A binder at this site has to cover a small nonpolar patch, built from a proline, a methionine and nearby valines, while satisfying the exposed backbone and the charges of both signs around it. The target is a winged helix-turn-helix domain-containing protein from Planctomycetia, possibly a single domain of the full protein, and the binder is a nanobody. All structures and outcomes here are model predictions, and experiments could show something different.

Target sequence: MAKKTATVPCLTSIGETAGAIWRALSKNGPMTMTKLIKDLGEQRDQVMLGLGWLARENKIDIVEDKRSRVVSLT

Starting nanobody: QVQLVESGGALVQPGGSLRLSCAASGFPINTYLSRWYRQAPGKEREWVAGMTPKRGRTSYEDSVKGRFTISRDDARNTVYLQMNSLKPEDTAVYYCNVLDDDEYWGQGTQVTVSS

Co-folded model of the target and the binder:
Amino acid sequence: MAKKTATVPCLTSIGETAGAIWRALSKNGPMTMTKLIKDLGEQRDQVMLGLGWLARENKIDIVEDKRSRVVSLT
Amino acid sequence: QVQLVESGGALVQPGGSLRLSCAASGFPINTYLSRWYRQAPGKEREWVAGMTPKRGRTSYEDSVKGRFTISRDDARNTVYLQMNSLKPEDTAVYYCNVLDDDEYWGQGTQVTVSS
């Protein structure tokens, strides 16, 4: 009997993470990516997908320098 | 040792202006994300303005856009908040904050906008 792994819809999961990111930035203002990941308590890869979602929607800016990335709402 | 010292808080009339300063020691201020927060009595602390490291891209909470300006003087290692067209609703303790891997707060400076 082959078990079929339940497929979590990619868009639903990423959308929920994007929402969590948006709420954190709305409350706290700009955050470094490290602080954002730490505060959300989600896996780093999942947070990156959520950031990609928000970036595609033109809702965030990411500014990089040598040490850090800063994420802010547009 | 990292320290942030705010100054410039005062009592001002509505429509007035005030410039807050946040002098940093122990690190170059332009290597951190700089932010201003405020907390009115009985309310949660809220973000007001931010400035990215190095390039200094600014951002503002909606209610202060066009009235407040964050700026930075790297030679003096100081971040400023210029506050114009002050309203009674701006009354709060204002806090300077910096963030990289670690987060540091100043002690706060009281701004009171009242007739």

Residues are numbered sequentially along each chain, not by an antibody scheme. At the start, the nanobody's L33, R35, Y37 and W47 gather around the target loop from N28 to M31. In CDR2, T52 and R57 rest on the target's V70 and V63. In CDR3, L99 lies against the target's T32 and K35, while D100 and E103 pair with its R67 and K35. Every swap is in the nanobody, and each mutant is compared with the reference, the best design up to that point.

D100P is strongly disfavored by the calculation. The aspartate forms a salt bridge with the target's R67, and the mutant has no reliable binding pose. Proline removes the charge and restricts the CDR3 backbone, and either could be responsible.

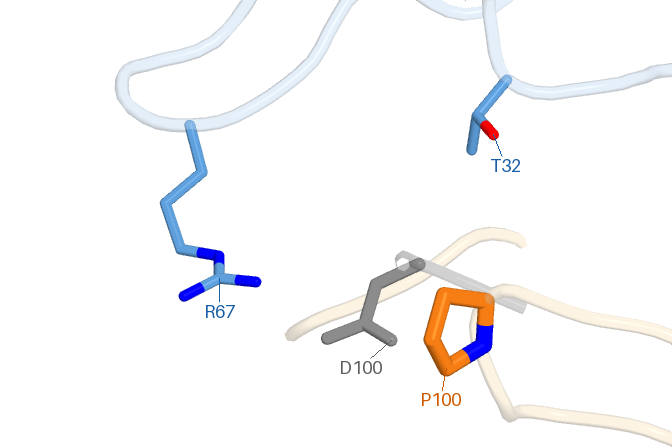
D100P, laid onto the earlier design's pose near target T32 and R67, with the old side chain gray, the new one orange and target residues blue. Here and below, any dashes link polar atoms that lie close in one sampled model; the discussion ignores those that don't recur across predictions.

R35M is also heavily disfavored. The CDR1 arginine lies against the target's P30 and hydrogen-bonds to the backbone of N28 and P30. Methionine is long but cannot donate those bonds, which may be why the model finds no convincing placement.

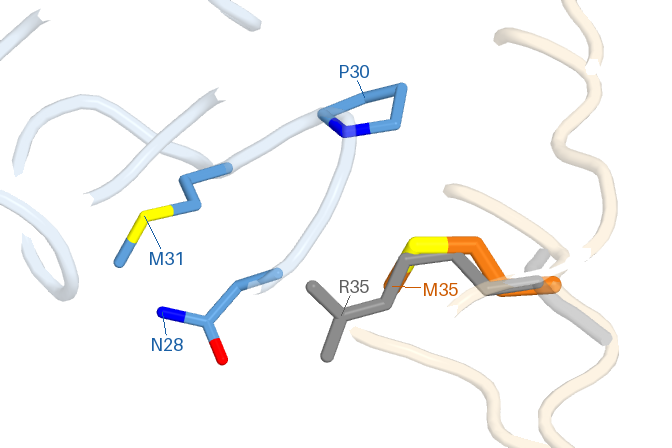
R35M beside target N28, P30 and M31.

The calculation favors S59Y. Serine at this CDR2 position only grazes the target's P30, whereas tyrosine lies against P30, D61 and S72 and hydrogen-bonds to D61. The ring probably fills space that serine leaves empty. This mutant becomes the reference.

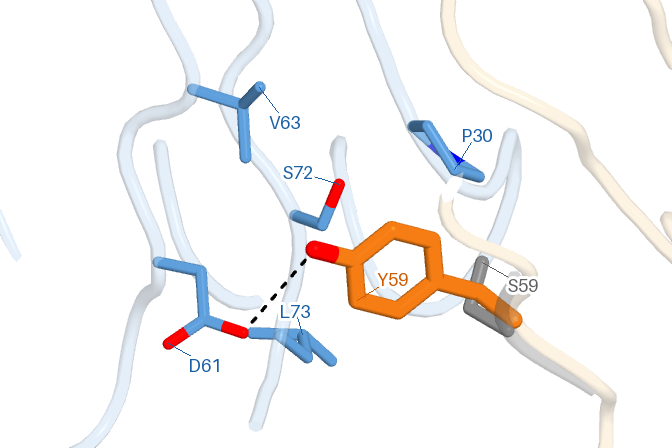
S59Y with target P30, D61, V63 and S72.

L33I/R35N is disfavored by a wide margin. Isoleucine keeps leucine's contacts with the target's P30, M31 and V70 and adds T32. Asparagine, however, scarcely reaches N28, so the arginine's backbone bonds disappear, and framework residues Y37 and W47 rearrange their contacts. That fits the R35M result, though the isoleucine may share the blame.

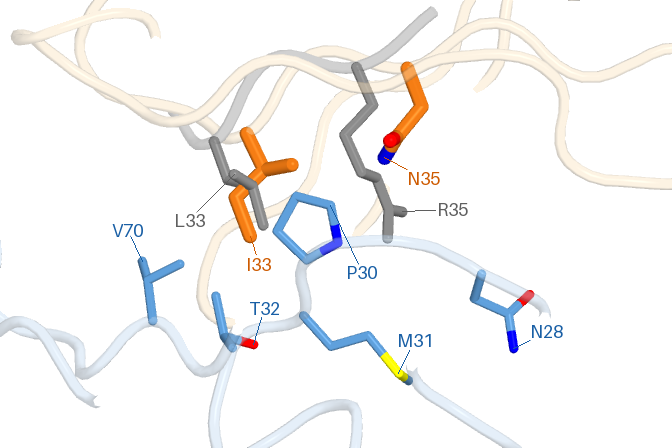
L33I/R35N facing target N28, P30, M31, T32 and V70.

K54D leaves the calculation essentially indifferent. Both side chains touch the target's D65, and the aspartate brings a like charge close to it with no evident penalty. The lysine makes no salt bridge there, so there may be little to lose. The reference keeps K54.

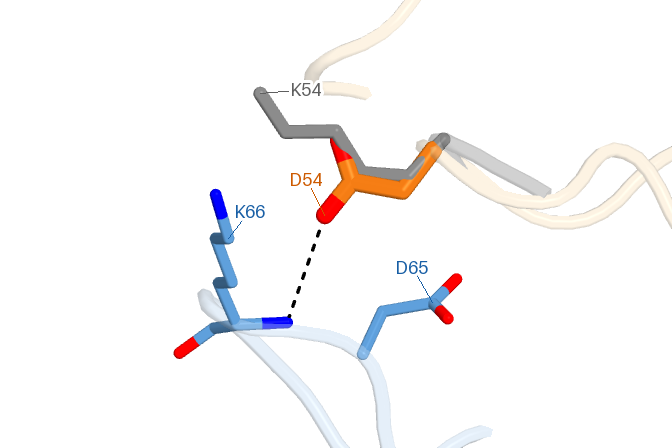
K54D near target D65 and K66.

L99V is disfavored. Valine still touches the target's T32 and K35, and new contacts appear elsewhere, including a salt bridge from the nanobody's D102 to the target's K38. The contacts do not explain the decline.

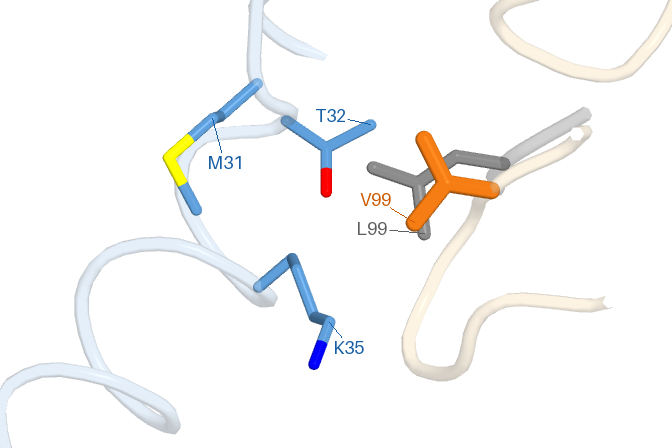
L99V against target M31, T32 and K35.

The calculation strongly disfavors T52D/L99R. Threonine sits on the target's V63 and V70, leucine on its T32 and K35, and the mutant cannot be placed with confidence. A carboxylate against valines and an arginine beside a lysine are both plausible liabilities, but their effects cannot be separated.

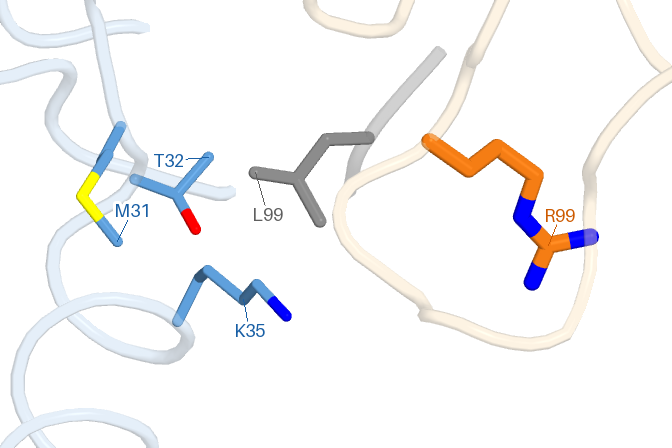
The L99R swap with target M31, T32 and K35.

R57D/L99F is sharply disfavored too, and yields no dependable pose. In the reference, R57 touches the target's V63 and forms a salt bridge with its D61. Aspartate could turn that attraction into repulsion, while phenylalanine may be too bulky for leucine's place.

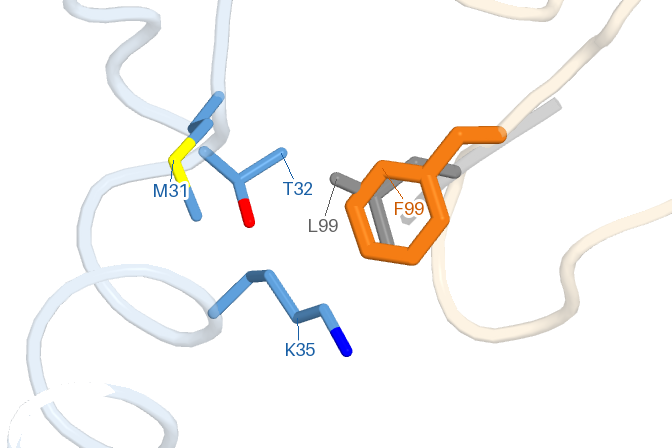
The L99F swap with target M31, T32 and K35.

For P53E/R57E, the result is strongly unfavorable. Proline makes only glancing contact with the target's D65, S68 and V70. E53 adds a backbone hydrogen bond to D65 and a bond to S68, but also puts its charge near D65. Meanwhile E57 gives up the salt bridge to the target's D61 and nearly leaves V63. Adding so much negative charge along an acidic stretch may outweigh the new bonds.

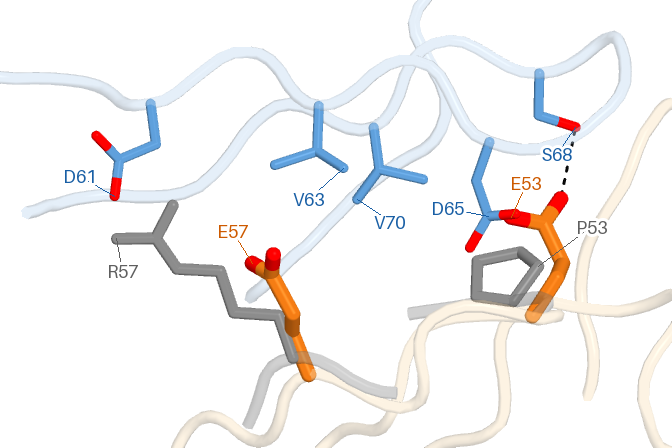
P53E/R57E along target D61, V63, D65, S68 and V70.

K54D/R57H is favored by the calculation. D54 now makes a backbone hydrogen bond to the target's D65, despite their like charges. H57 stays on the target's V63, although the salt bridge to D61 is lost, as is Y59's bond to that residue. Since K54D alone is neutral, the gain presumably comes from histidine or from the pairing. Both swaps enter the reference.

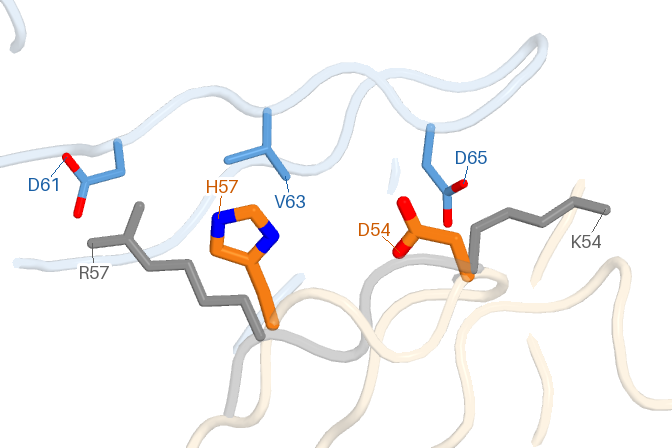
K54D/R57H with target D61, V63 and D65.

Y59F/E103Q is heavily disfavored. Phenylalanine keeps the ring's contacts with the target's P30 and S72 and adds V70. Glutamine loses the salt bridge to the target's K35, which the nanobody's D102 takes over at the price of approaching the target's D39. L99 also comes away from T32 and K35. This suggests a displaced CDR3, though the missing tyrosine hydroxyl may matter as well.

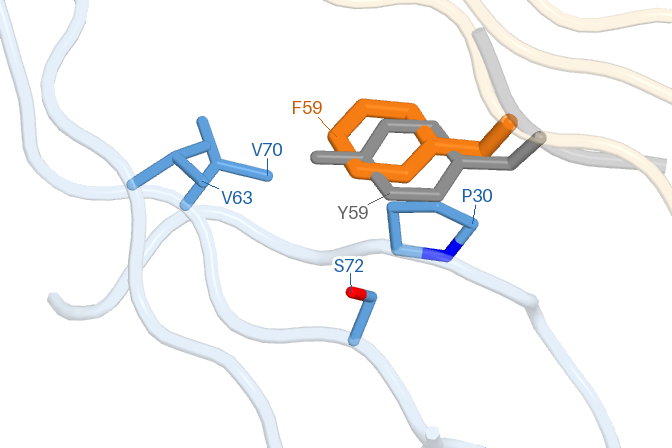
The Y59F swap among target P30, V63, V70 and S72.

The calculation prefers P53A to the reference. Proline simply rests on the target's D65, while alanine makes a backbone hydrogen bond to it and touches K66. The nanobody's T52 also settles against D65. Replacing proline frees a backbone NH, and alanine does so without the charge that glutamate brings, a likely reason for the gain. P53A is carried forward.

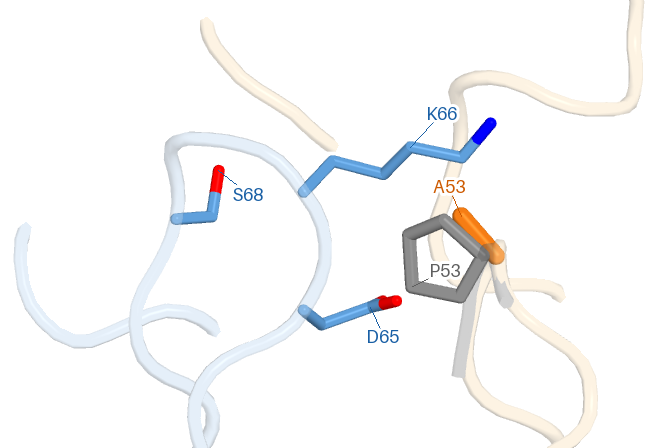
P53A beside target D65, K66 and S68.

P28T/L99V is neither favored nor disfavored. Nanobody position 28 has no lasting target contact as either residue. Valine keeps the target's K35 but lets go of T32, which the nanobody's L33 and the backbone of D100 pick up, perhaps in compensation. The reference is unchanged.

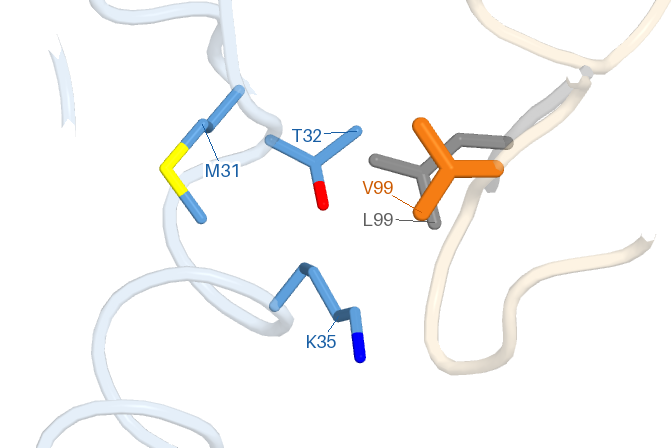
The L99V swap near target M31, T32 and K35.

L33I/D54T is strongly disfavored by the calculation. Threonine keeps the backbone bond to the target's D65, adds another hydrogen bond and removes the like charge. Isoleucine again extends to the target's T32, while L99 loses that contact. These mostly attractive changes do not account for the result. L33I appears in both this mutant and L33I/R35N, which makes it suspect, but it is never tested alone.

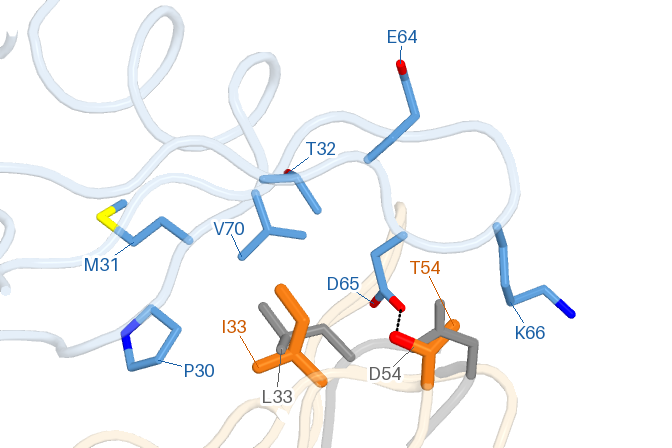
L33I/D54T with target P30, M31, T32, D65 and V70.

L99V, made on the current reference, is about neutral in the calculation. Valine again holds only the target's K35, while the nanobody's L33 and D100 engage T32 and D101 hydrogen-bonds to T34. The similar outcome with P28T present suggests that P28T contributes little. The cost of valine seems to depend on the rest of the design, and L99 stays.

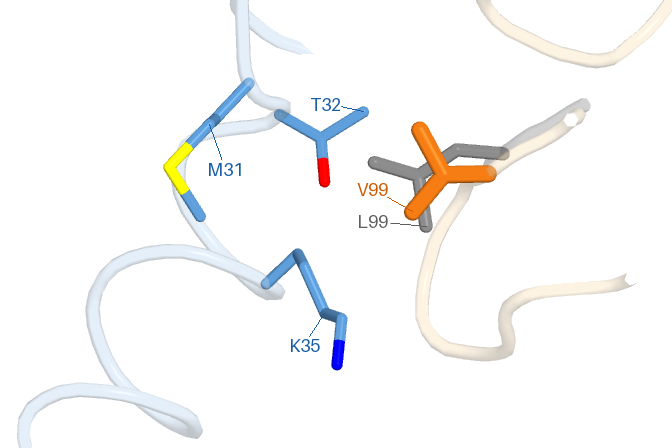
L99V alongside target M31, T32 and K35.

The calculation comes down firmly against G50S/L99Y. Serine presses on the target's P30, which glycine only brushes. Tyrosine keeps leucine's contacts and adds a hydrogen bond to the backbone of the target's T32. Yet the nanobody's L33 loses its hold on P30, M31 and V70, so extra bulk at either position may be prying the central patch apart.

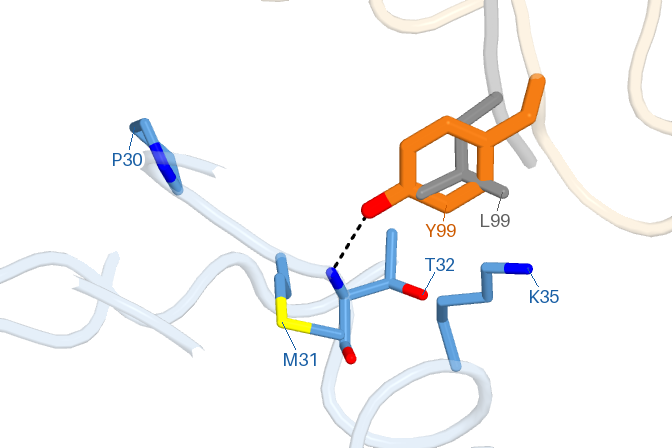
The L99Y swap with target P30, M31, T32 and K35.

The best design overall is P53A/K54D/R57H/S59Y, with every swap in CDR2. The calculation strongly favors it over the starting nanobody and gives it a confident interface.

Final nanobody: QVQLVESGGALVQPGGSLRLSCAASGFPINTYLSRWYRQAPGKEREWVAGMTADRGHTYYEDSVKGRFTISRDDARNTVYLQMNSLKPEDTAVYYCNVLDDDEYWGQGTQVTVSS

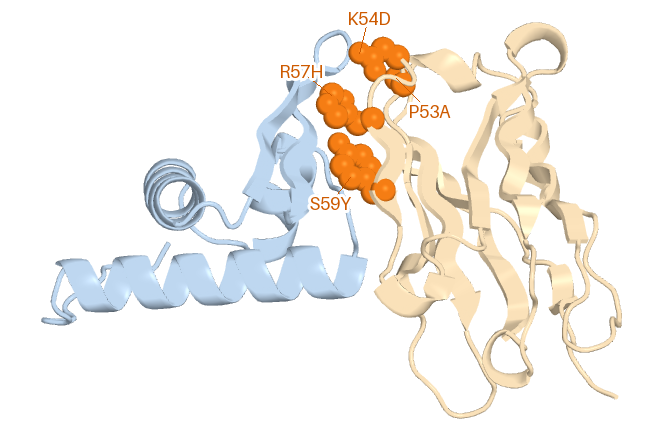
The whole final complex, with the target pale blue, the nanobody pale orange and the side chains that differ from the start as orange spheres.

For this target, the predictions favor a close fit around its P30 loop. On the nanobody, that means leucine at 33 over the nonpolar patch, arginine at 35 to reach the loop's backbone, and the framework aromatics Y37 and W47 alongside. Tyrosine at 59 extends the covered surface toward the target's S72.

Along the target's V63 and D65, the favored CDR2 has alanine at 53 and aspartate at 54, both bonding through their backbones, and histidine at 57. A salt bridge to the target's D61 appears dispensable. Near the target's T32 and K35, the predictions favor a medium aliphatic side chain at 99, with leucine safer than valine, and support keeping the acids at 100 and 103.

The clearest swaps to avoid are proline at 100 and a nonpolar replacement for R35. Acids at 52 or 57, arginine or aromatics at 99, isoleucine at 33 and serine at 50 also call for caution, although each is seen only alongside another swap. Extra contacts are a poor guide by themselves, since several mutants gain hydrogen bonds and are still predicted to be much worse.